Target, a PRC-barrel domain-containing protein from Alphaproteobacteria: MDSIDSEGCDEDWDQDLADDLIGSSLLVGLTYVDPEGALLGRRQVFGIVETVDAEAGIVIRTGDGHAPFTVAPLLDAIEVGEPGLYQLADQDRVVENPDFTALFTVTRPRRN

Starting antibody Fv: VH: QVQLQQPGAELVRPGASVKLSCKASGYTSSLARINWFKQRPDQGLEWIGRILTALSIEHYNQKFKDKAILTVDRSSSTAYMQLSSLTSEDSAVYYCTRTDSSSKLRGALYYWGQGTSVTVSS VL: DVVMTQTPLSLPVSLGDQASISCRSSQTVLDSSGNQYLHWYLQKPGQSPKLLIYKVSNRASGVPDRFSGSGSGTDFTLKISRVEAEDLGVYFCSQYAEVQYTFGGGTKLEIK

Co-folded model of the target and the binder:
Amino acid sequence: MDSIDSEGCDEDWDQDLADDLIGSSLLVGLTYVDPEGALLGRRQVFGIVETVDAEAGIVIRTGDGHAPFTVAPLLDAIEVGEPGLYQLADQDRVVENPDFTALFTVTRPRRN
Amino acid sequence: QVQLQQPGAELVRPGASVKLSCKASGYTSSLARINWFKQRPDQGLEWIGRILTALSIEHYNQKFKDKAILTVDRSSSTAYMQLSSLTSEDSAVYYCTRTDSSSKLRGALYYWGQGTSVTVSS
Amino acid sequence: DVVMTQTPLSLPVSLGDQASISCRSSQTVLDSSGNQYLHWYLQKPGQSPKLLIYKVSNRASGVPDRFSGSGSGTDFTLKISRVEAEDLGVYFCSQYAEVQYTFGGGTKLEIK
């Protein structure tokens, strides 16, 4: 059974995970770096996943009245969240038992 | 080796409910999903729904949305399907299946339980 | 709603014959990424279905090379080049799309 894996299709889009994400909570850690890898900053985003698209990315509704936040559609970075309390240091906020978590590194120009 | 254990038979009365079990062994993936199927002798298989076992995220065939409730007991590695308001149309063999998190094998059903034969009799 | 139609409903053969089973979908199986999640199963009496072919033409582990699948769009075929006694049973095609499975009604392969 496990040996039906006859080619390198593992990089295919995981639509089943995409479907499970919609309507679930997602906690994202973002690390911003310059093209040489130097740290520019960090951000944490938490909310309910609205849409998942291989081109448009993962759209997260973060709260009442706020514009949705979009992250890259890197589904390989998505993990089932470990139960527990997560302190979002930059927001003075505690998130309890996120369904999914993800850590992304985003390369940006240093100008800012 | 993945194995899915289902009881062989259930005899139930019309109007009652039944809770079918599917005990998994050999599972190591946090993204494992259990699907449930109905098979009547003169008809093919019908998909009822699936549950992502780690998070209890459910998807249902609309036809079965008011008939079936999927749950999981993670401590015993057992998935359940509760069928309600039973009629003779619910007499069938019910299978559980398990799929791994693999995009290339999407929708391919490798691991099947042996099936539970449900008979609804008056 | 996708409908999968198999023909014939019953296929009597002699051992050693070639067998051909058709599966037609009411809608194209080809998704926007170019994938076709059309699969074939064999169910022997008193047993659960067993996967034979996945994604139109790929044999599952342990499946003899006398089994082959082909087709595209709405029309698909399973062929058995030389039928053996262990091949007898009911064959099903299935399609998976948008978190939905749809099975054909089955084709019974039996001895004349």

The site was strongly acidic. Heavy R33 and R50 formed salt bridges with target D20, while CDR-H2 covered a hydrophobic patch at target V80 and F100, and CDR-H3 lay along the target's N-terminal stretch.

Numbering is sequential along each chain, and antibody residues are labelled heavy or light. Every structure and binding effect here is a computational prediction, not a measurement.

## Round 1: heavy G107S

Heavy G107S made for a better predicted binder and became the parent. Neither residue contacted the target steadily, but heavy R106 gained a salt bridge with target D76, and heavy L52 met target F100. Serine, less flexible than glycine, may have steadied CDR-H3.

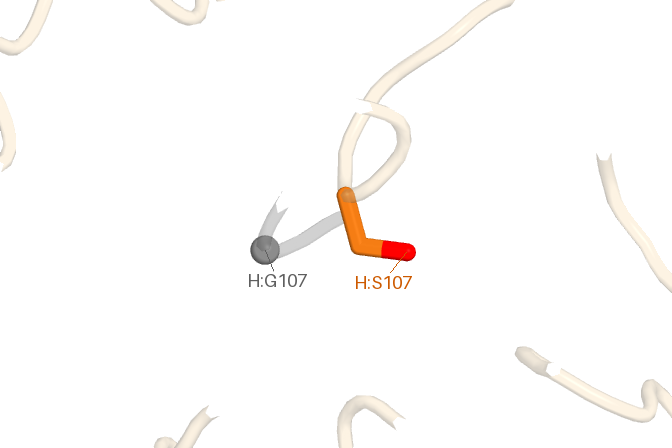
Heavy G107S, old side chain gray and new orange, with no target residue (otherwise blue) near enough to draw. Dashes in these pictures mark polar contacts in a single prediction; the discussion ignores those that don't recur across predictions.

## Round 2: heavy H59Y

With heavy H59Y, the complex was predicted to form far less readily. Histidine had rested against target D19 and hydrogen-bonded to D20, whereas the variant could not be placed reliably. The larger ring probably did not fit that arrangement.

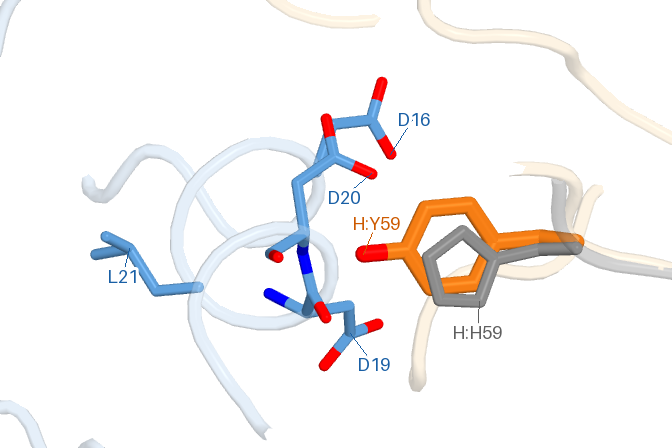
Heavy H59Y overlaid on the parent's pose, with target D16, D19, D20 and L21.

## Round 3: heavy T99P

Heavy T99P severely compromised predicted affinity. Threonine had no lasting target contact, so lost contacts cannot explain why the pose became uncertain. Proline restricts the backbone and may have distorted the base of CDR-H3.

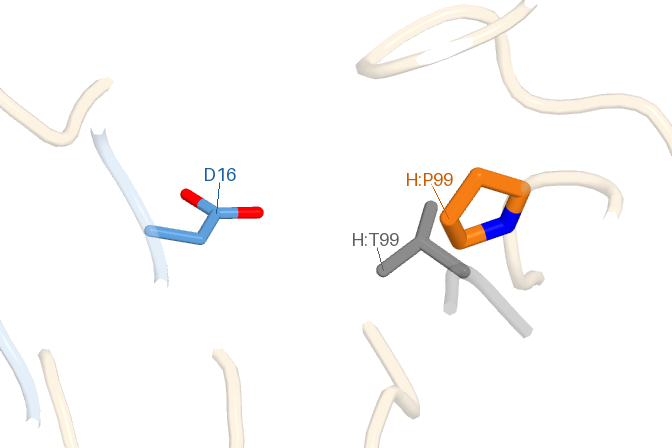
Heavy T99P overlaid on the parent's pose, with target D16.

## Round 4: heavy L55D

With heavy L55D present, the modelled hold on the target loosened greatly. Leucine had covered target V80, D99 and F100, and no dependable pose remained. Aspartate likely brought an unwelcome charge to a hydrophobic patch bordered by another acid.

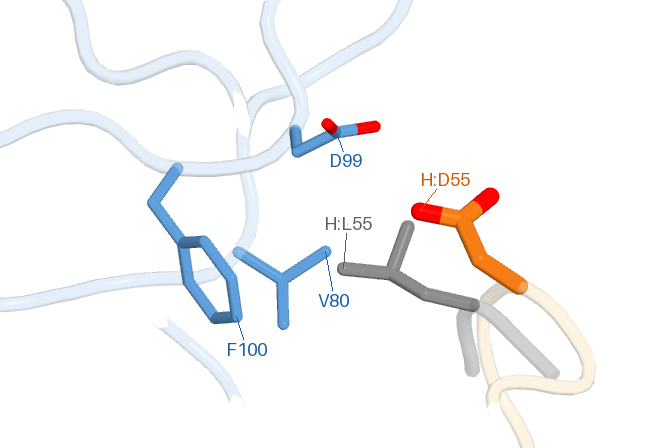
Heavy L55D overlaid on the parent's pose, with target V80, D99 and F100.

## Round 5: heavy K104E

Predicted recognition deteriorated with heavy K104E. In this parent, lysine only grazed target C9 and D12, and glutamate grazed D12 alone. With so little contact at stake, repulsion from the acidic loop was the likelier cause.

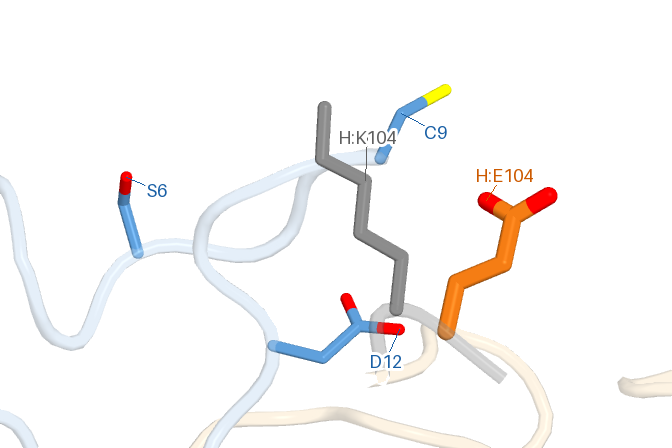
Heavy K104E beside target S6, C9 and D12.

## Round 6: heavy H59N

Heavy H59N made for a much worse predicted binder. Histidine's contacts with target D19 and D20 gave way to an unresolved binding mode. Both asparagine and tyrosine can hydrogen-bond, so the position apparently needed histidine's particular shape and reach.

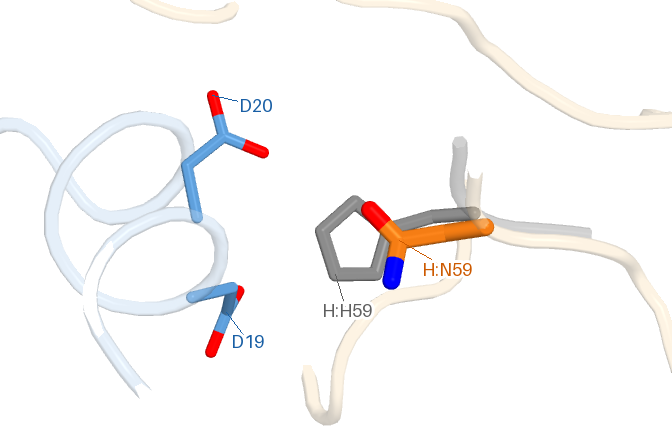
Heavy H59N beside target D19 and D20.

## Round 7: light Y101F

After light Y101F, the complex was expected to form less readily. Neither ring touched the target consistently, yet the pose shifted. Heavy R106 lost its salt bridge with target D76 and moved its backbone-directed hydrogen bond from target D12 to W13. The tyrosine's polar tip may have helped indirectly.

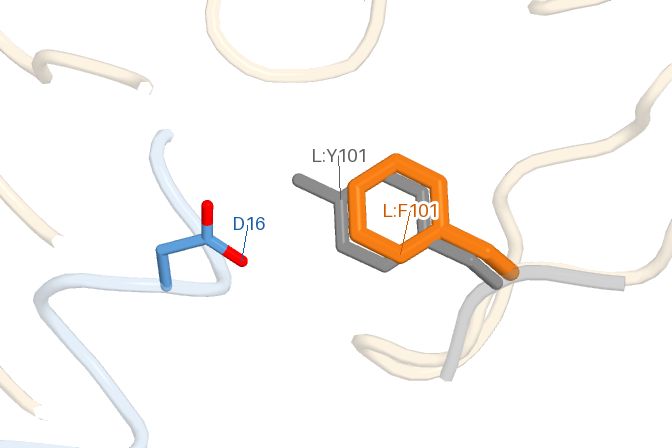
Light Y101F beside target D16.

## Round 8: heavy R106K

Heavy R106K improved computed affinity and joined heavy G107S in the parent. Arginine had hydrogen-bonded to the target D12 backbone, leaned on D14 and paired with D76. Lysine kept only the D14 contact, but heavy Y111 gained packing and a hydrogen bond with target D5. The slimmer cation perhaps let the loop settle differently.

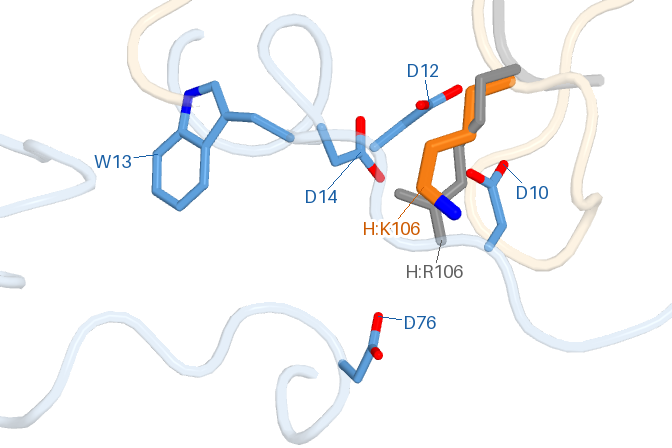
Heavy R106K among target D10, D12, W13, D14 and D76.

## Round 9: heavy L55V

The predicted hold loosened with heavy L55V. Leucine had sat against target V80, D99 and F100, while valine merely brushed the first two. Heavy I57 also lost its packing on target D20, and new contacts elsewhere did not compensate. Together with round 4, this suggested a need for both hydrophobicity and length.

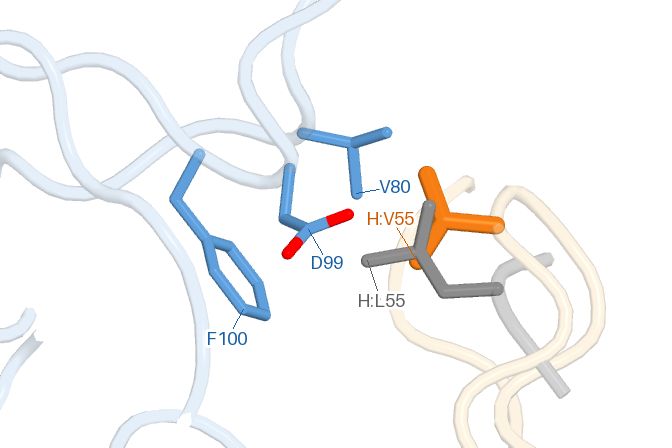
Heavy L55V beside target V80, D99 and F100.

## Round 10: heavy I57D

Modelled recognition deteriorated sharply with heavy I57D. Isoleucine had lain across target D20 and F100, and the variant found no convincing pose. Aspartate presumably removed nonpolar cover from the ring while repelling the neighboring carboxylate.

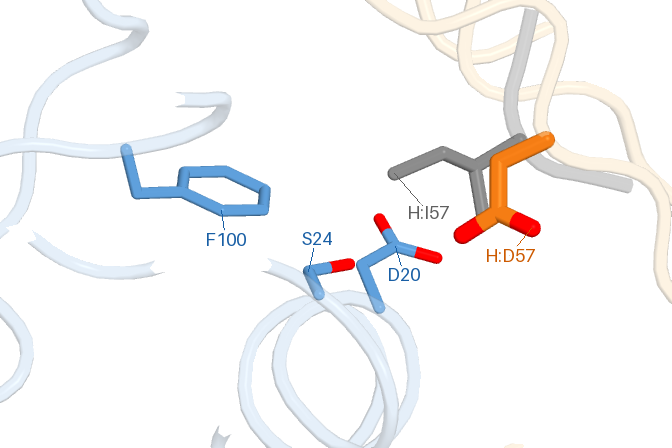
Heavy I57D overlaid on the parent's pose, with target D20, S24 and F100.

## Round 11: light S33D

Light S33D left predicted binding about unchanged and was not kept. Serine had no persistent target contact, whereas aspartate touched target W13 and hydrogen-bonded to its backbone. The cost of added negative charge may have offset those gains.

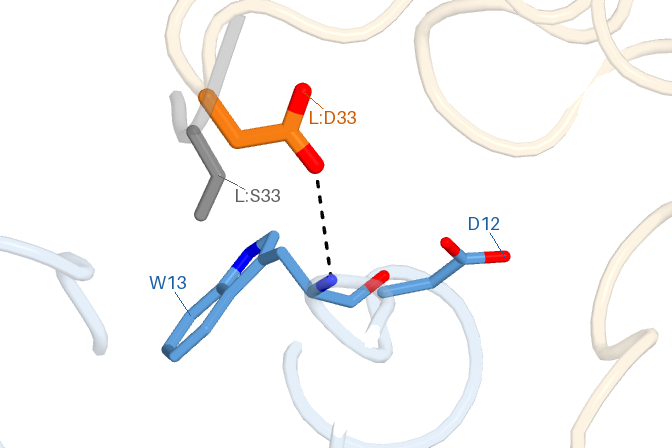
Light S33D beside target D12 and W13.

## Round 12: heavy R33L

With heavy R33L, the complex was expected to form much less readily. Arginine had packed against target D16 and formed a salt bridge with D20. Leucine cannot pair with an acid, which plausibly explains why no trustworthy pose emerged.

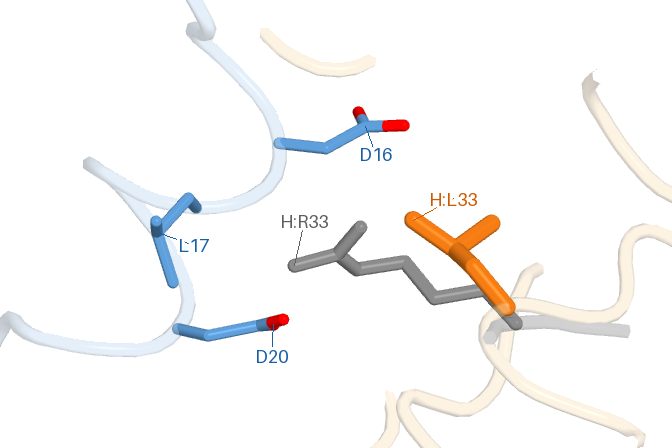
Heavy R33L overlaid on the parent's pose, with target D16, L17 and D20.

## Round 13: heavy L105F

Heavy L105F badly compromised computed affinity. Leucine had nestled against target I4, but phenylalanine kept no regular contact, and heavy Y110 lost I4 too. Although contacts appeared elsewhere, the bulky ring seemed to disrupt this small hydrophobic cluster.

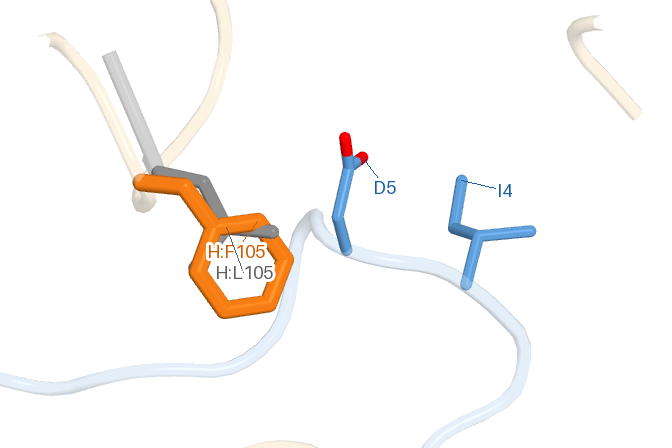
Heavy L105F beside target I4 and D5.

## Round 14: heavy K104E

In the parent carrying heavy R106K, heavy K104E greatly loosened the predicted hold. Lysine now lay against target E7, G8 and D10, while glutamate held none of them. The pose shifted, and heavy L105 and Y110 both left target I4. Repulsion again fitted, perhaps costing more than in round 5 because the position was more engaged.

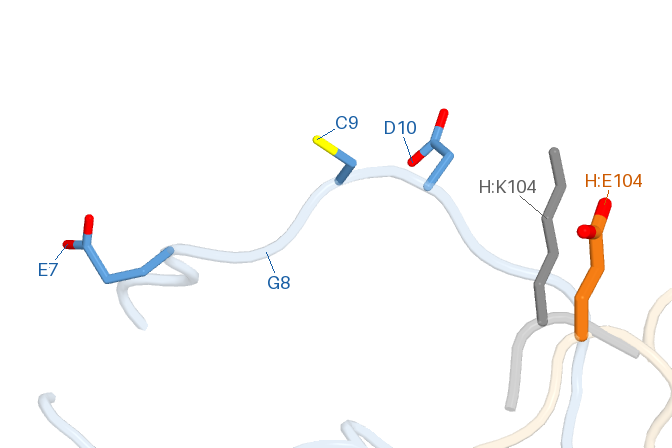
Heavy K104E beside target E7, G8, C9 and D10.

## Round 15: light Y101R

Predicted recognition improved with light Y101R, and the mutation was kept. Tyrosine had only skimmed target D16, whereas arginine formed a salt bridge with it. Heavy R50 also gained one with target D19, though heavy Y111 lost target D5. Alongside round 7, this suggested that a polar, preferably positive, tip suited the position.

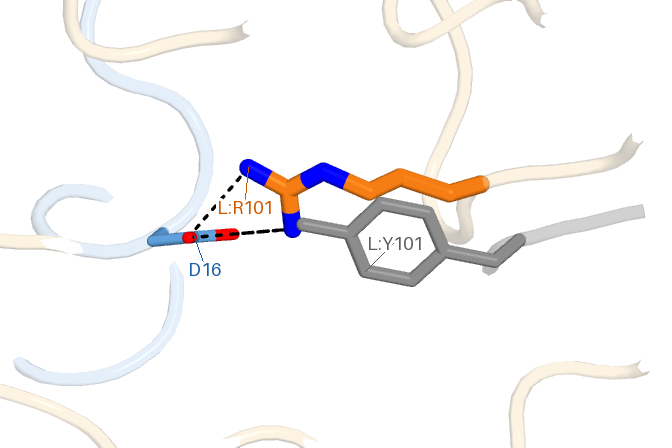
Light Y101R beside target D16.

## The resulting design

The best design combined heavy R106K+G107S with light Y101R. It was predicted to bind far better than the start, with a confidently modelled interface.

Final sequence: VH: QVQLQQPGAELVRPGASVKLSCKASGYTSSLARINWFKQRPDQGLEWIGRILTALSIEHYNQKFKDKAILTVDRSSSTAYMQLSSLTSEDSAVYYCTRTDSSSKLKSALYYWGQGTSVTVSS VL: DVVMTQTPLSLPVSLGDQASISCRSSQTVLDSSGNQYLHWYLQKPGQSPKLLIYKVSNRASGVPDRFSGSGSGTDFTLKISRVEAEDLGVYFCSQYAEVQRTFGGGTKLEIK

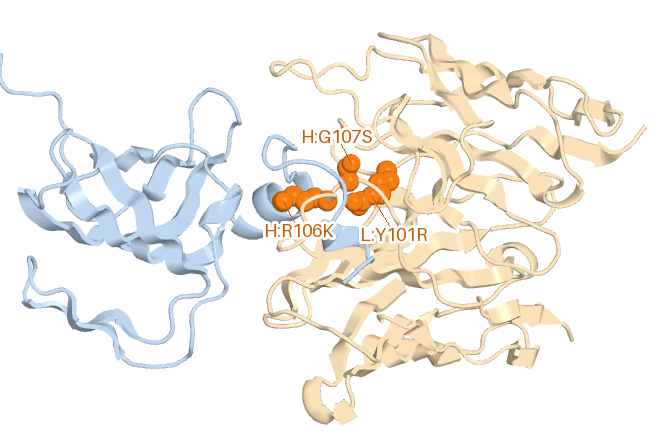
The final complex, target pale blue and antibody pale orange, with mutated side chains as orange spheres.

## What the target wants

The predictions favored positive and hydrogen-bonding side chains around target D16, D19 and D20: heavy R33, R50 and H59, with light Y96 and R101. In CDR-H3, they preferred lysine at heavy 106, which paired with target D76 in the final model, and serine over glycine at heavy 107.

They also favored aliphatic side chains of the right size at two hydrophobic spots. Heavy L55 and I57 covered target F100, with heavy L55 also reaching V80, and heavy L105 met target I4.

The predictions argued against acids at heavy 55, 57 and 104, although one was tolerated at light 33. They also disfavored leucine at heavy 33, a shorter side chain at heavy 55, tyrosine or asparagine at heavy 59, proline at heavy 99, and phenylalanine at heavy 105 or light 101.